Minibinder design against a Campylobacter DUF1353 domain-containing protein

This site on the DUF1353 domain-containing protein from Campylobacter is a largely helical surface where aliphatic and aromatic side chains lie among lysines, arginines and a few acids. The chemical problem is to cover the greasy groups while leaving the charged ones access to water or a partner. The binder is a 70-residue protein of three helices. All the complexes described here are computer models, and the binding outcomes are predicted from them, not measured.

Target sequence: MVNRPILKPVGKYQFELVENYRYRDIVIPKGYITDGASVPRIFWSIFPPNKAEYLSAAIVHDYLTDIVIEKKSITFRSADNTFKEMLIDLNVNKIEVTVLYWSVRLYHLLRYGD

Starting binder: DNERLIKMLVAMARTTGEEFIEDPDLAEEFIEAIEDIADLLERGKVDEADEKLEALMEAIREKKRRKRKQ

Predicted structure:
Amino acid sequence: MVNRPILKPVGKYQFELVENYRYRDIVIPKGYITDGASVPRIFWSIFPPNKAEYLSAAIVHDYLTDIVIEKKSITFRSADNTFKEMLIDLNVNKIEVTVLYWSVRLYHLLRYGD
Amino acid sequence: DNERLIKMLVAMARTTGEEFIEDPDLAEEFIEAIEDIADLLERGKVDEADEKLEALMEAIREKKRRKRKQ
């Protein structure tokens, strides 16, 4: 069972991590704020209250894609694969995982040439 | 809810493809492929859709590679 991050809204589409959050070997520091720039804007239309799994996986994905863009120490492919694996770990169904994963994969290829 | 998510994939692909695929005929072929894959997903053929998405992605990657060499 994957524990979910504790988030507070701090803007229209921005969420702040209230305490350190670990997923596998990834540690996201308290105070990290998503700005929606790393997640395609259409993902915000799919975050209904009963789909906290999407938000949890999206925050980790945002953090990793920030690292891709800023430091280039990992790839978009690696960040997107972690997104897929986390959705699976959160028991998101296969069709939903496939749609969400390929949305980010295609976006990154088309926009960044990855 | 699956129908909504599948429509979202198609919408994202159309917007992004139109913006970043310069040849309009190729952009239309890309969108047609995405719509065919969406039909597979609506019919529950997830593994087949996954294979076709991977093939489509590789085809796009090869076209981007060849454009840079030309």
């Amino acid at each position: 069972m994957v524990n979910r991050p504790i988030l507070k809204p701090v803007g229209k589409y921005q969420f702040e991590l209230v305490e350190n959050y670990r997923y596998r070997d990834i540690v996201i520091p308290k105070g990290y704020i998503t700005d929606g720039a790393s997640v395609p804007r259409i993902f915000w239309s799919i975050f209904p209250p009963n789909k906290a799994e999407y938000l949890s996986a999206a925050i980790v994905h945002d953090y990793l894609t920030d690292i891709v863009i800023e430091k280039k120490s990992i790839t978009f492919r690696s960040a997107d694969n972690t997104f897929k694996e986390m959705l699976i770990d959160l028991n998101v169904n296969k069709i939903e995982v496939t749609v969400l994963y390929w949305s980010v994969r295609l976006y990154h290829l088309l926009r960044y040439g990855d | 809810d699956n129908e909504r998510l599948i429509k979202m994939l198609v919408a994202m692909a159309r917007t992004t493809g139109e913006e970043f695929i310069e040849d309009p005929d190729l952009a239309e072929e890309f969108i047609e492929a995405i719509e065919d894959i969406a039909d597979l997903l609506e019919r529950g053929k997830v593994d087949e859709a996954d294979e076709k998405l991977e093939a489509l992605m590789e085809a796009i990657r090869e076209k981007k590679r060849r454009k840079r060499k030309q």

Each mutant is made from, and compared with, the template, meaning the best design so far. Target residues are always identified as such, and all others belong to the binder.

The first mutant combines T16W and D50L. T16, in helix 1, lies against target Y107 and L110, while D50, in helix 3, hydrogen-bonds to target W102. With these edits, interaction with the target is predicted to be strongly disfavoured, and the starting design remains the template. W16 spreads to target P40, I42, S103 and L106, and L50 stays against target W102 without the hydrogen bond. Crowding by the indole or loss of that bond could be responsible.

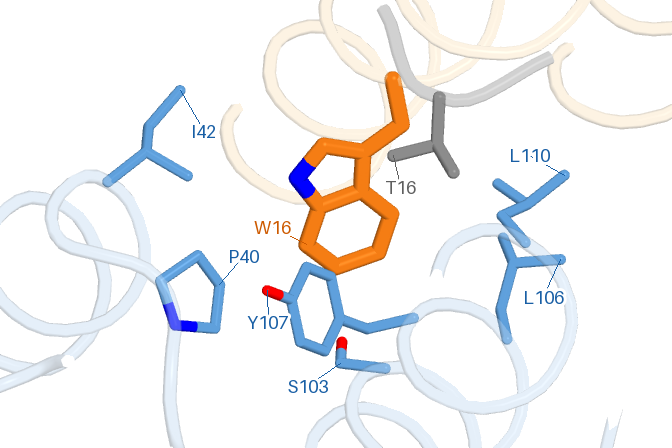
T16W beside target P40, I42, Y107 and L110, with the old side chain gray, the new one orange and target residues blue. In every panel, a dashed line is a polar contact in that particular model; the description keeps to bonds found in a majority of the models.

D47E and D50E each lengthen an acid in helix 3. D47 forms a salt bridge with target K94, and D50 bonds to target W102. The prediction is no gain, no loss, so neither is kept. E47 only grazes target K94, and E50 moves its hydrogen bond to target T98, which may offset what is given up.

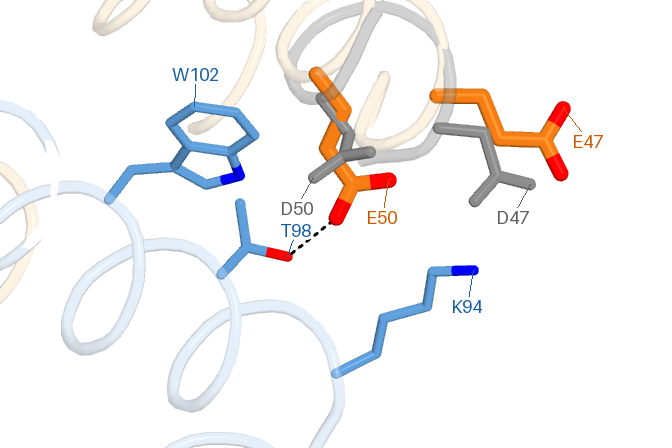
D47E and D50E with target K94, T98 and W102.

The next mutant pairs R4Y with V46I. R4, in helix 1, bonds to the backbone of target S45 and rests on target I46; V46, in helix 3, meets target K94, I95 and T98. Predicted affinity stays about the same, and the template is unchanged. Y4 just brushes target S45, while the new isoleucine keeps the valine's partners. The arginine's hydrogen bond appears dispensable.

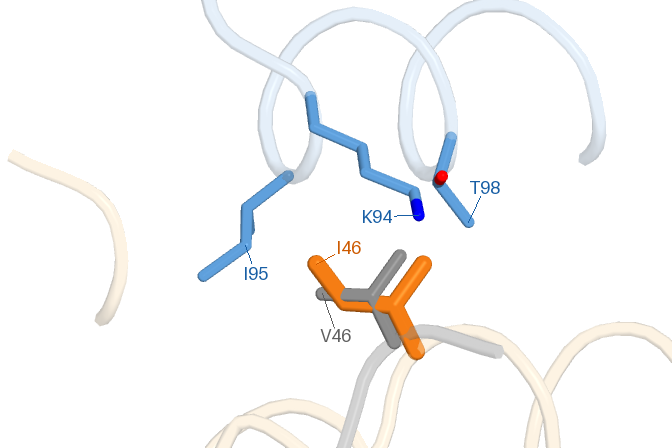
V46I with target K94, I95 and T98.

D47Y, made alone, replaces the acid that pairs with target K94. This mutant will presumably bind on par with the template, and it is set aside. Y47 finds no lasting contact with the target, suggesting that the salt bridge adds little, as is common for ion pairs open to water.

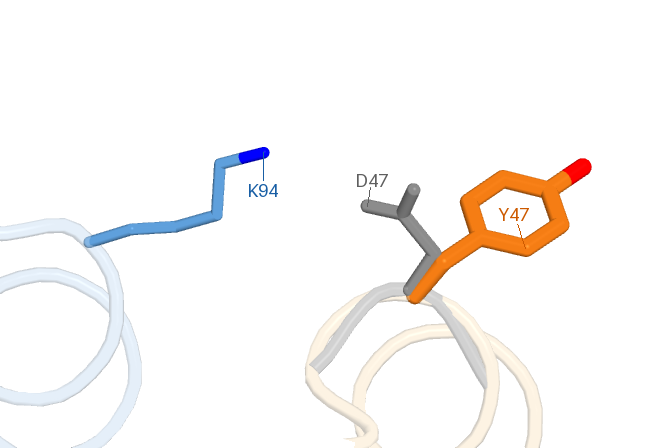
D47Y with target K94.

L5M and T16L both fall in helix 1, where L5 touches target E96 and V99, and T16 touches target Y107 and L110. What the pair does to predicted binding is improve it, and both edits enter the template. M5 additionally reaches target L100, and L16 adds target L106. Nearby, N2 gains a hydrogen bond to target N93 and I6 meets target I95, though L9 leaves target S103. A flexible methionine and a leucine in place of a polar threonine plausibly fit this greasy surface better, but their contributions cannot be separated.

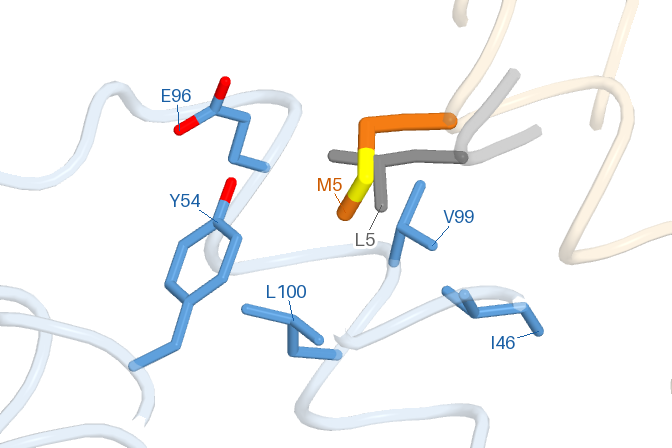
L5M with target I46, Y54, E96, V99 and L100.

L41W enlarges a helix 2 residue that sits against target T98. Under this edit, the modelled interaction is strongly disfavoured, so leucine stays. W41 adds target V99 and L9 regains target S103, but I6 loses target I95 and L16 loses target L106. The bulky indole may be shifting how helix 1 sits.

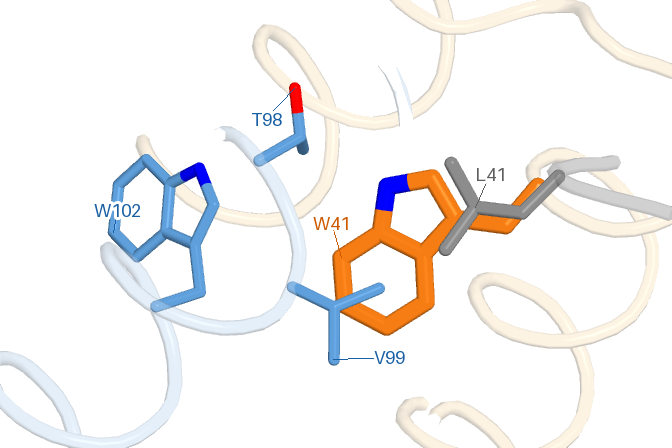
L41W with target T98, V99 and W102.

L41A and I60V shorten two side chains, L41 by target T98 and helix 3's I60 by target L109 and L110. This mutant is dropped, as it is predicted to bind far worse. A41 now meets target W102, and V60 keeps only target L109. Contacts rearrange elsewhere: the links to target N93 and K94 break, and D1 approaches the like charge of target E96. Losing nonpolar bulk may reseat the binder, with either edit a possible cause.

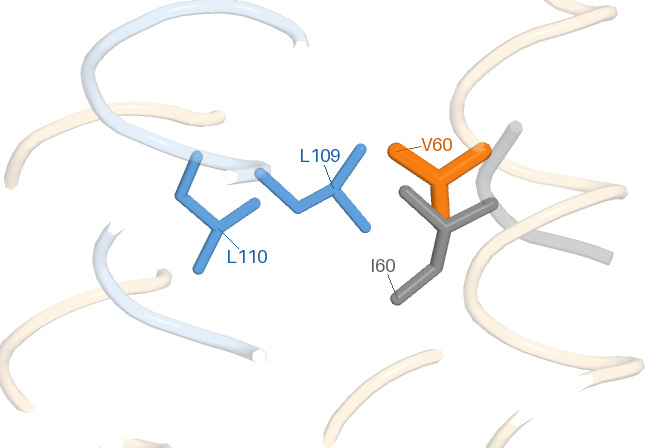
I60V with target L109 and L110.

M57Y changes a helix 3 residue lying among target W102, R105, L106 and L109. Predicted affinity goes up, and Y57 joins the template. The tyrosine keeps contact with target W102, R105 and L109 and hydrogen-bonds to target R105 and D114. R61 also no longer sits close to the like charge of target R105, although M12 loses target I42 and I60 loses target L110. This gain belongs to a single edit, probably because the ring covers nonpolar surface while its hydroxyl serves the polar rim.

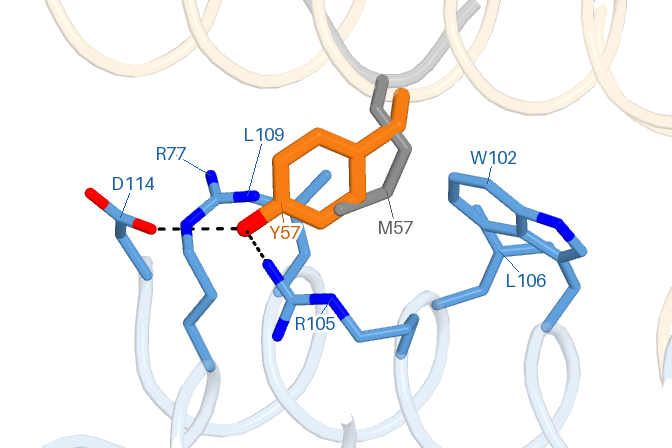
M57Y with target W102, R105, L109 and D114.

L53V and K64F alter helix 3, where L53 touches target W102 and K64 touches target L109. The mutant is expected to bind more weakly than the template and is not kept. V53 still meets target W102, and F64 lies against target L110 instead. These contacts do not readily explain the loss, though valine is shorter than leucine and less suited to a helix.

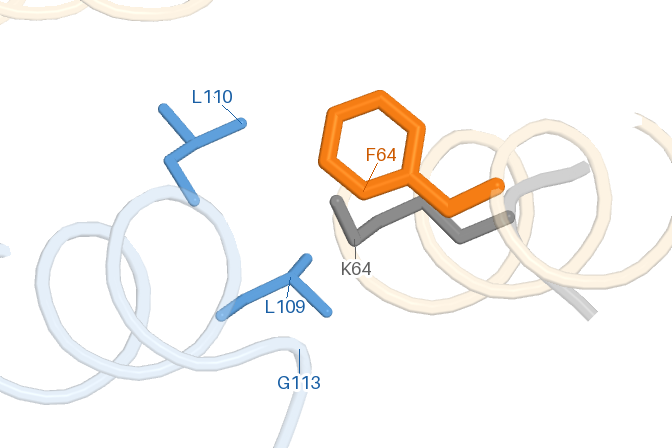
K64F with target L109, L110 and G113.

N2S comes with L41F. N2 bonds to target N93 and touches target I95, while L41 now only skims target I95, T98 and V99. What the edits do to predicted binding is essentially nothing, and the template stands. S2 keeps target I95 but loses the hydrogen bond, and F41 settles more firmly against the leucine's neighbours. The effects may cancel, or both may be small.

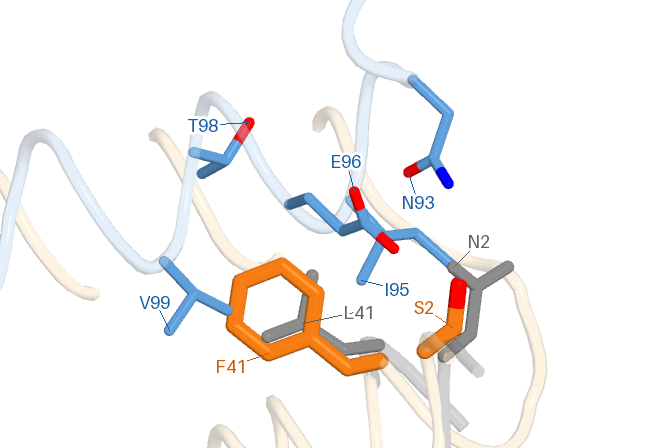
N2S and L41F with target N93, I95, T98 and V99.

N2S is then paired with I60T, changing the asparagine beside target N93 and I95 and the isoleucine on target L109. With this pair, the computed interaction is about unaffected, and neither edit is adopted. Here S2 does bond to target N93, and T60 holds target L109, although K64 loses it. The smaller residues seem able to do much the same jobs.

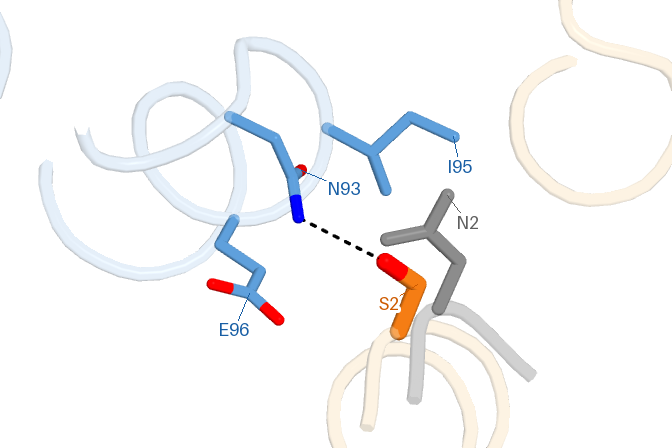
N2S with target N93, I95 and E96.

E58L and K64N remove charges from helix 3, where E58 grazes target R77 and K64 rests on target L109. The modelled result is neither gain nor loss, leaving the template as it is. L58 has no consistent target partner and N64 only brushes target L109, while M12 picks up target I42 and Y57 target L106. Both edited positions look peripheral.

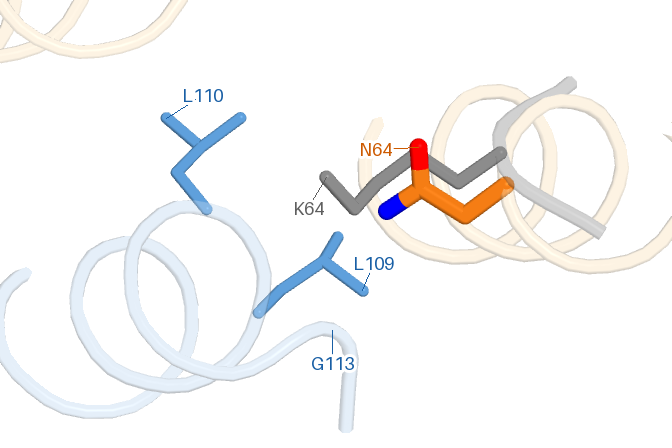
K64N with target L109, L110 and G113.

L41E and D47S change the leucine near target I95, T98 and V99 and the acid paired with target K94. Predicted affinity goes down sharply, and both are discarded. E41 makes only glancing contact with target I95 and T98, and S47 makes none that lasts. Since D47Y gives up the same salt bridge without evident cost, the likelier cause is a carboxylate in the largely nonpolar surroundings of position 41.

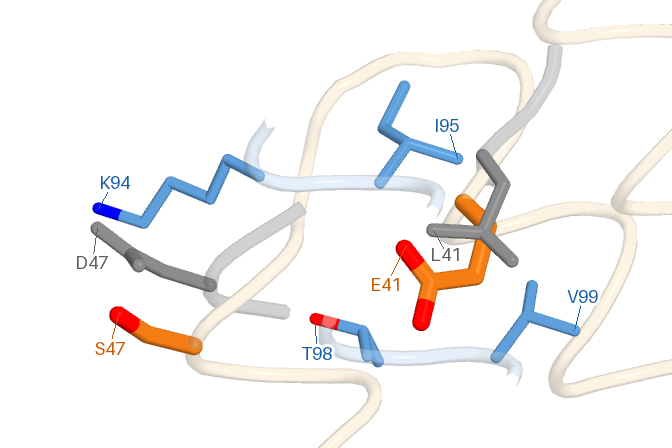
L41E and D47S with target K94, I95, T98 and V99.

L53R and R61W replace residues that touch target W102 and L109, respectively. This mutant will presumably bind far more weakly than the template, which is retained. R53 remains against target W102, and W61 touches target L109 and G113. L9, I37 and L41 also meet target W102, while N2, L16 and V46 lose target N93, L110 and I95, respectively. A charge at position 53 may disturb how the helices sit together, but the added tryptophan could contribute too.

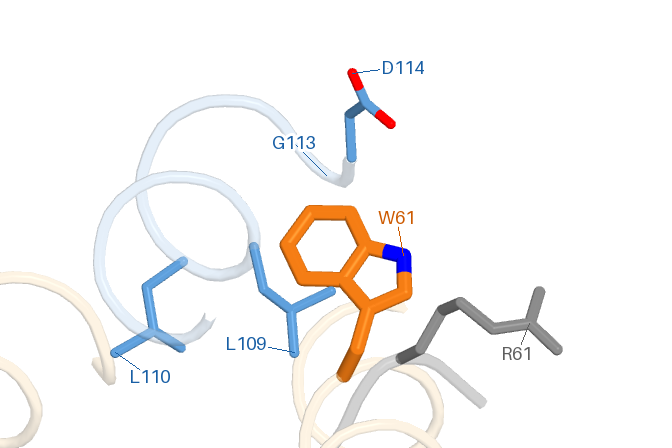
R61W with target L109, L110, G113 and D114.

A11V and L41F enlarge residues in light contact, A11 with target I46 and L41 with target I95, T98 and V99. Their effect on predicted binding is essentially nil, and they are not carried forward. V11 makes no persistent target contact, F41 again sits closer against its neighbours, and R61 gains a salt bridge to target D114. Added contacts evidently need not raise predicted affinity.

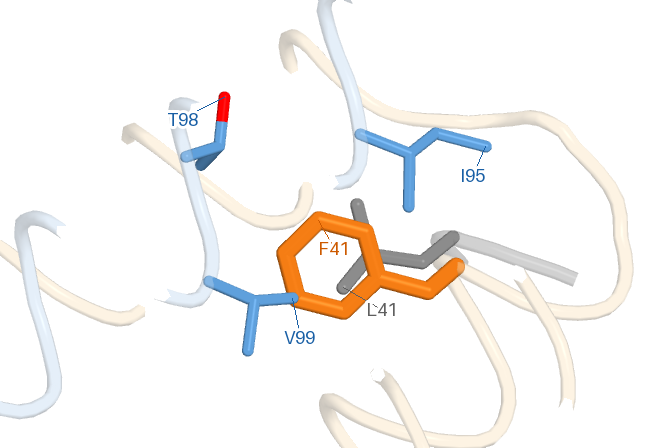
L41F with target I95, T98 and V99.

R4K keeps the charge of a residue that by now only brushes target I46. Under this edit, the interaction is predicted to be about unaffected, so arginine stays. K4 has no stable target contact, consistent with a minor role for this position.

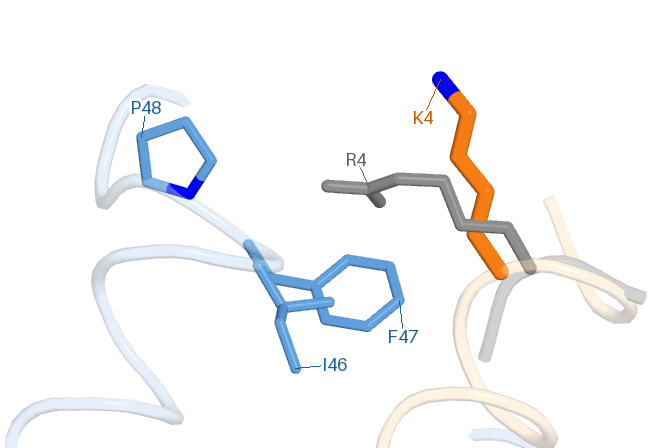
R4K with target I46, F47 and P48.

The best design overall carries L5M, T16L and M57Y. It is predicted to bind far better than the starting design, and its interface is modelled with confidence.

Final binder: DNERMIKMLVAMARTLGEEFIEDPDLAEEFIEAIEDIADLLERGKVDEADEKLEALYEAIREKKRRKRKQ

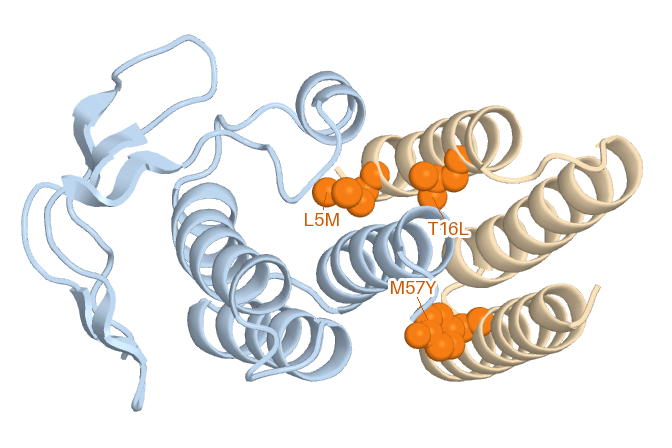
The final complex, with the target pale blue, the binder pale orange and the side chains changed by L5M, T16L and M57Y as orange spheres.

The predictions favour a binder that covers the target helix running from K94 to R111 with nonpolar side chains of moderate size. In the final model, M5 meets target F47, Y54, E96 and V99, and L16 meets target L106, Y107 and L110; these two edits are supported as a pair. M8, L9, M12, F20, I21 and F30 extend the cover, though they are untested. On helix 3, D50, L53, E54 and Y57 surround target W102. The clearest single preference is tyrosine at 57, which combines ring contact with hydrogen bonds to target R105 and D114. Position 41 accepts leucine or phenylalanine, and positions 2, 4, 47 and 58 appear tolerant of the changes tried.

The predictions argue against tryptophan at 41. On the less certain evidence of paired edits, they also disfavour alanine or glutamate there, tryptophan at 16 or 61, valine or arginine at 53, phenylalanine at 64, and a side chain at 50 that cannot hydrogen-bond. Overall, they favour fitted hydrophobic bulk in the middle of the site and polar groups where the target offers them a partner.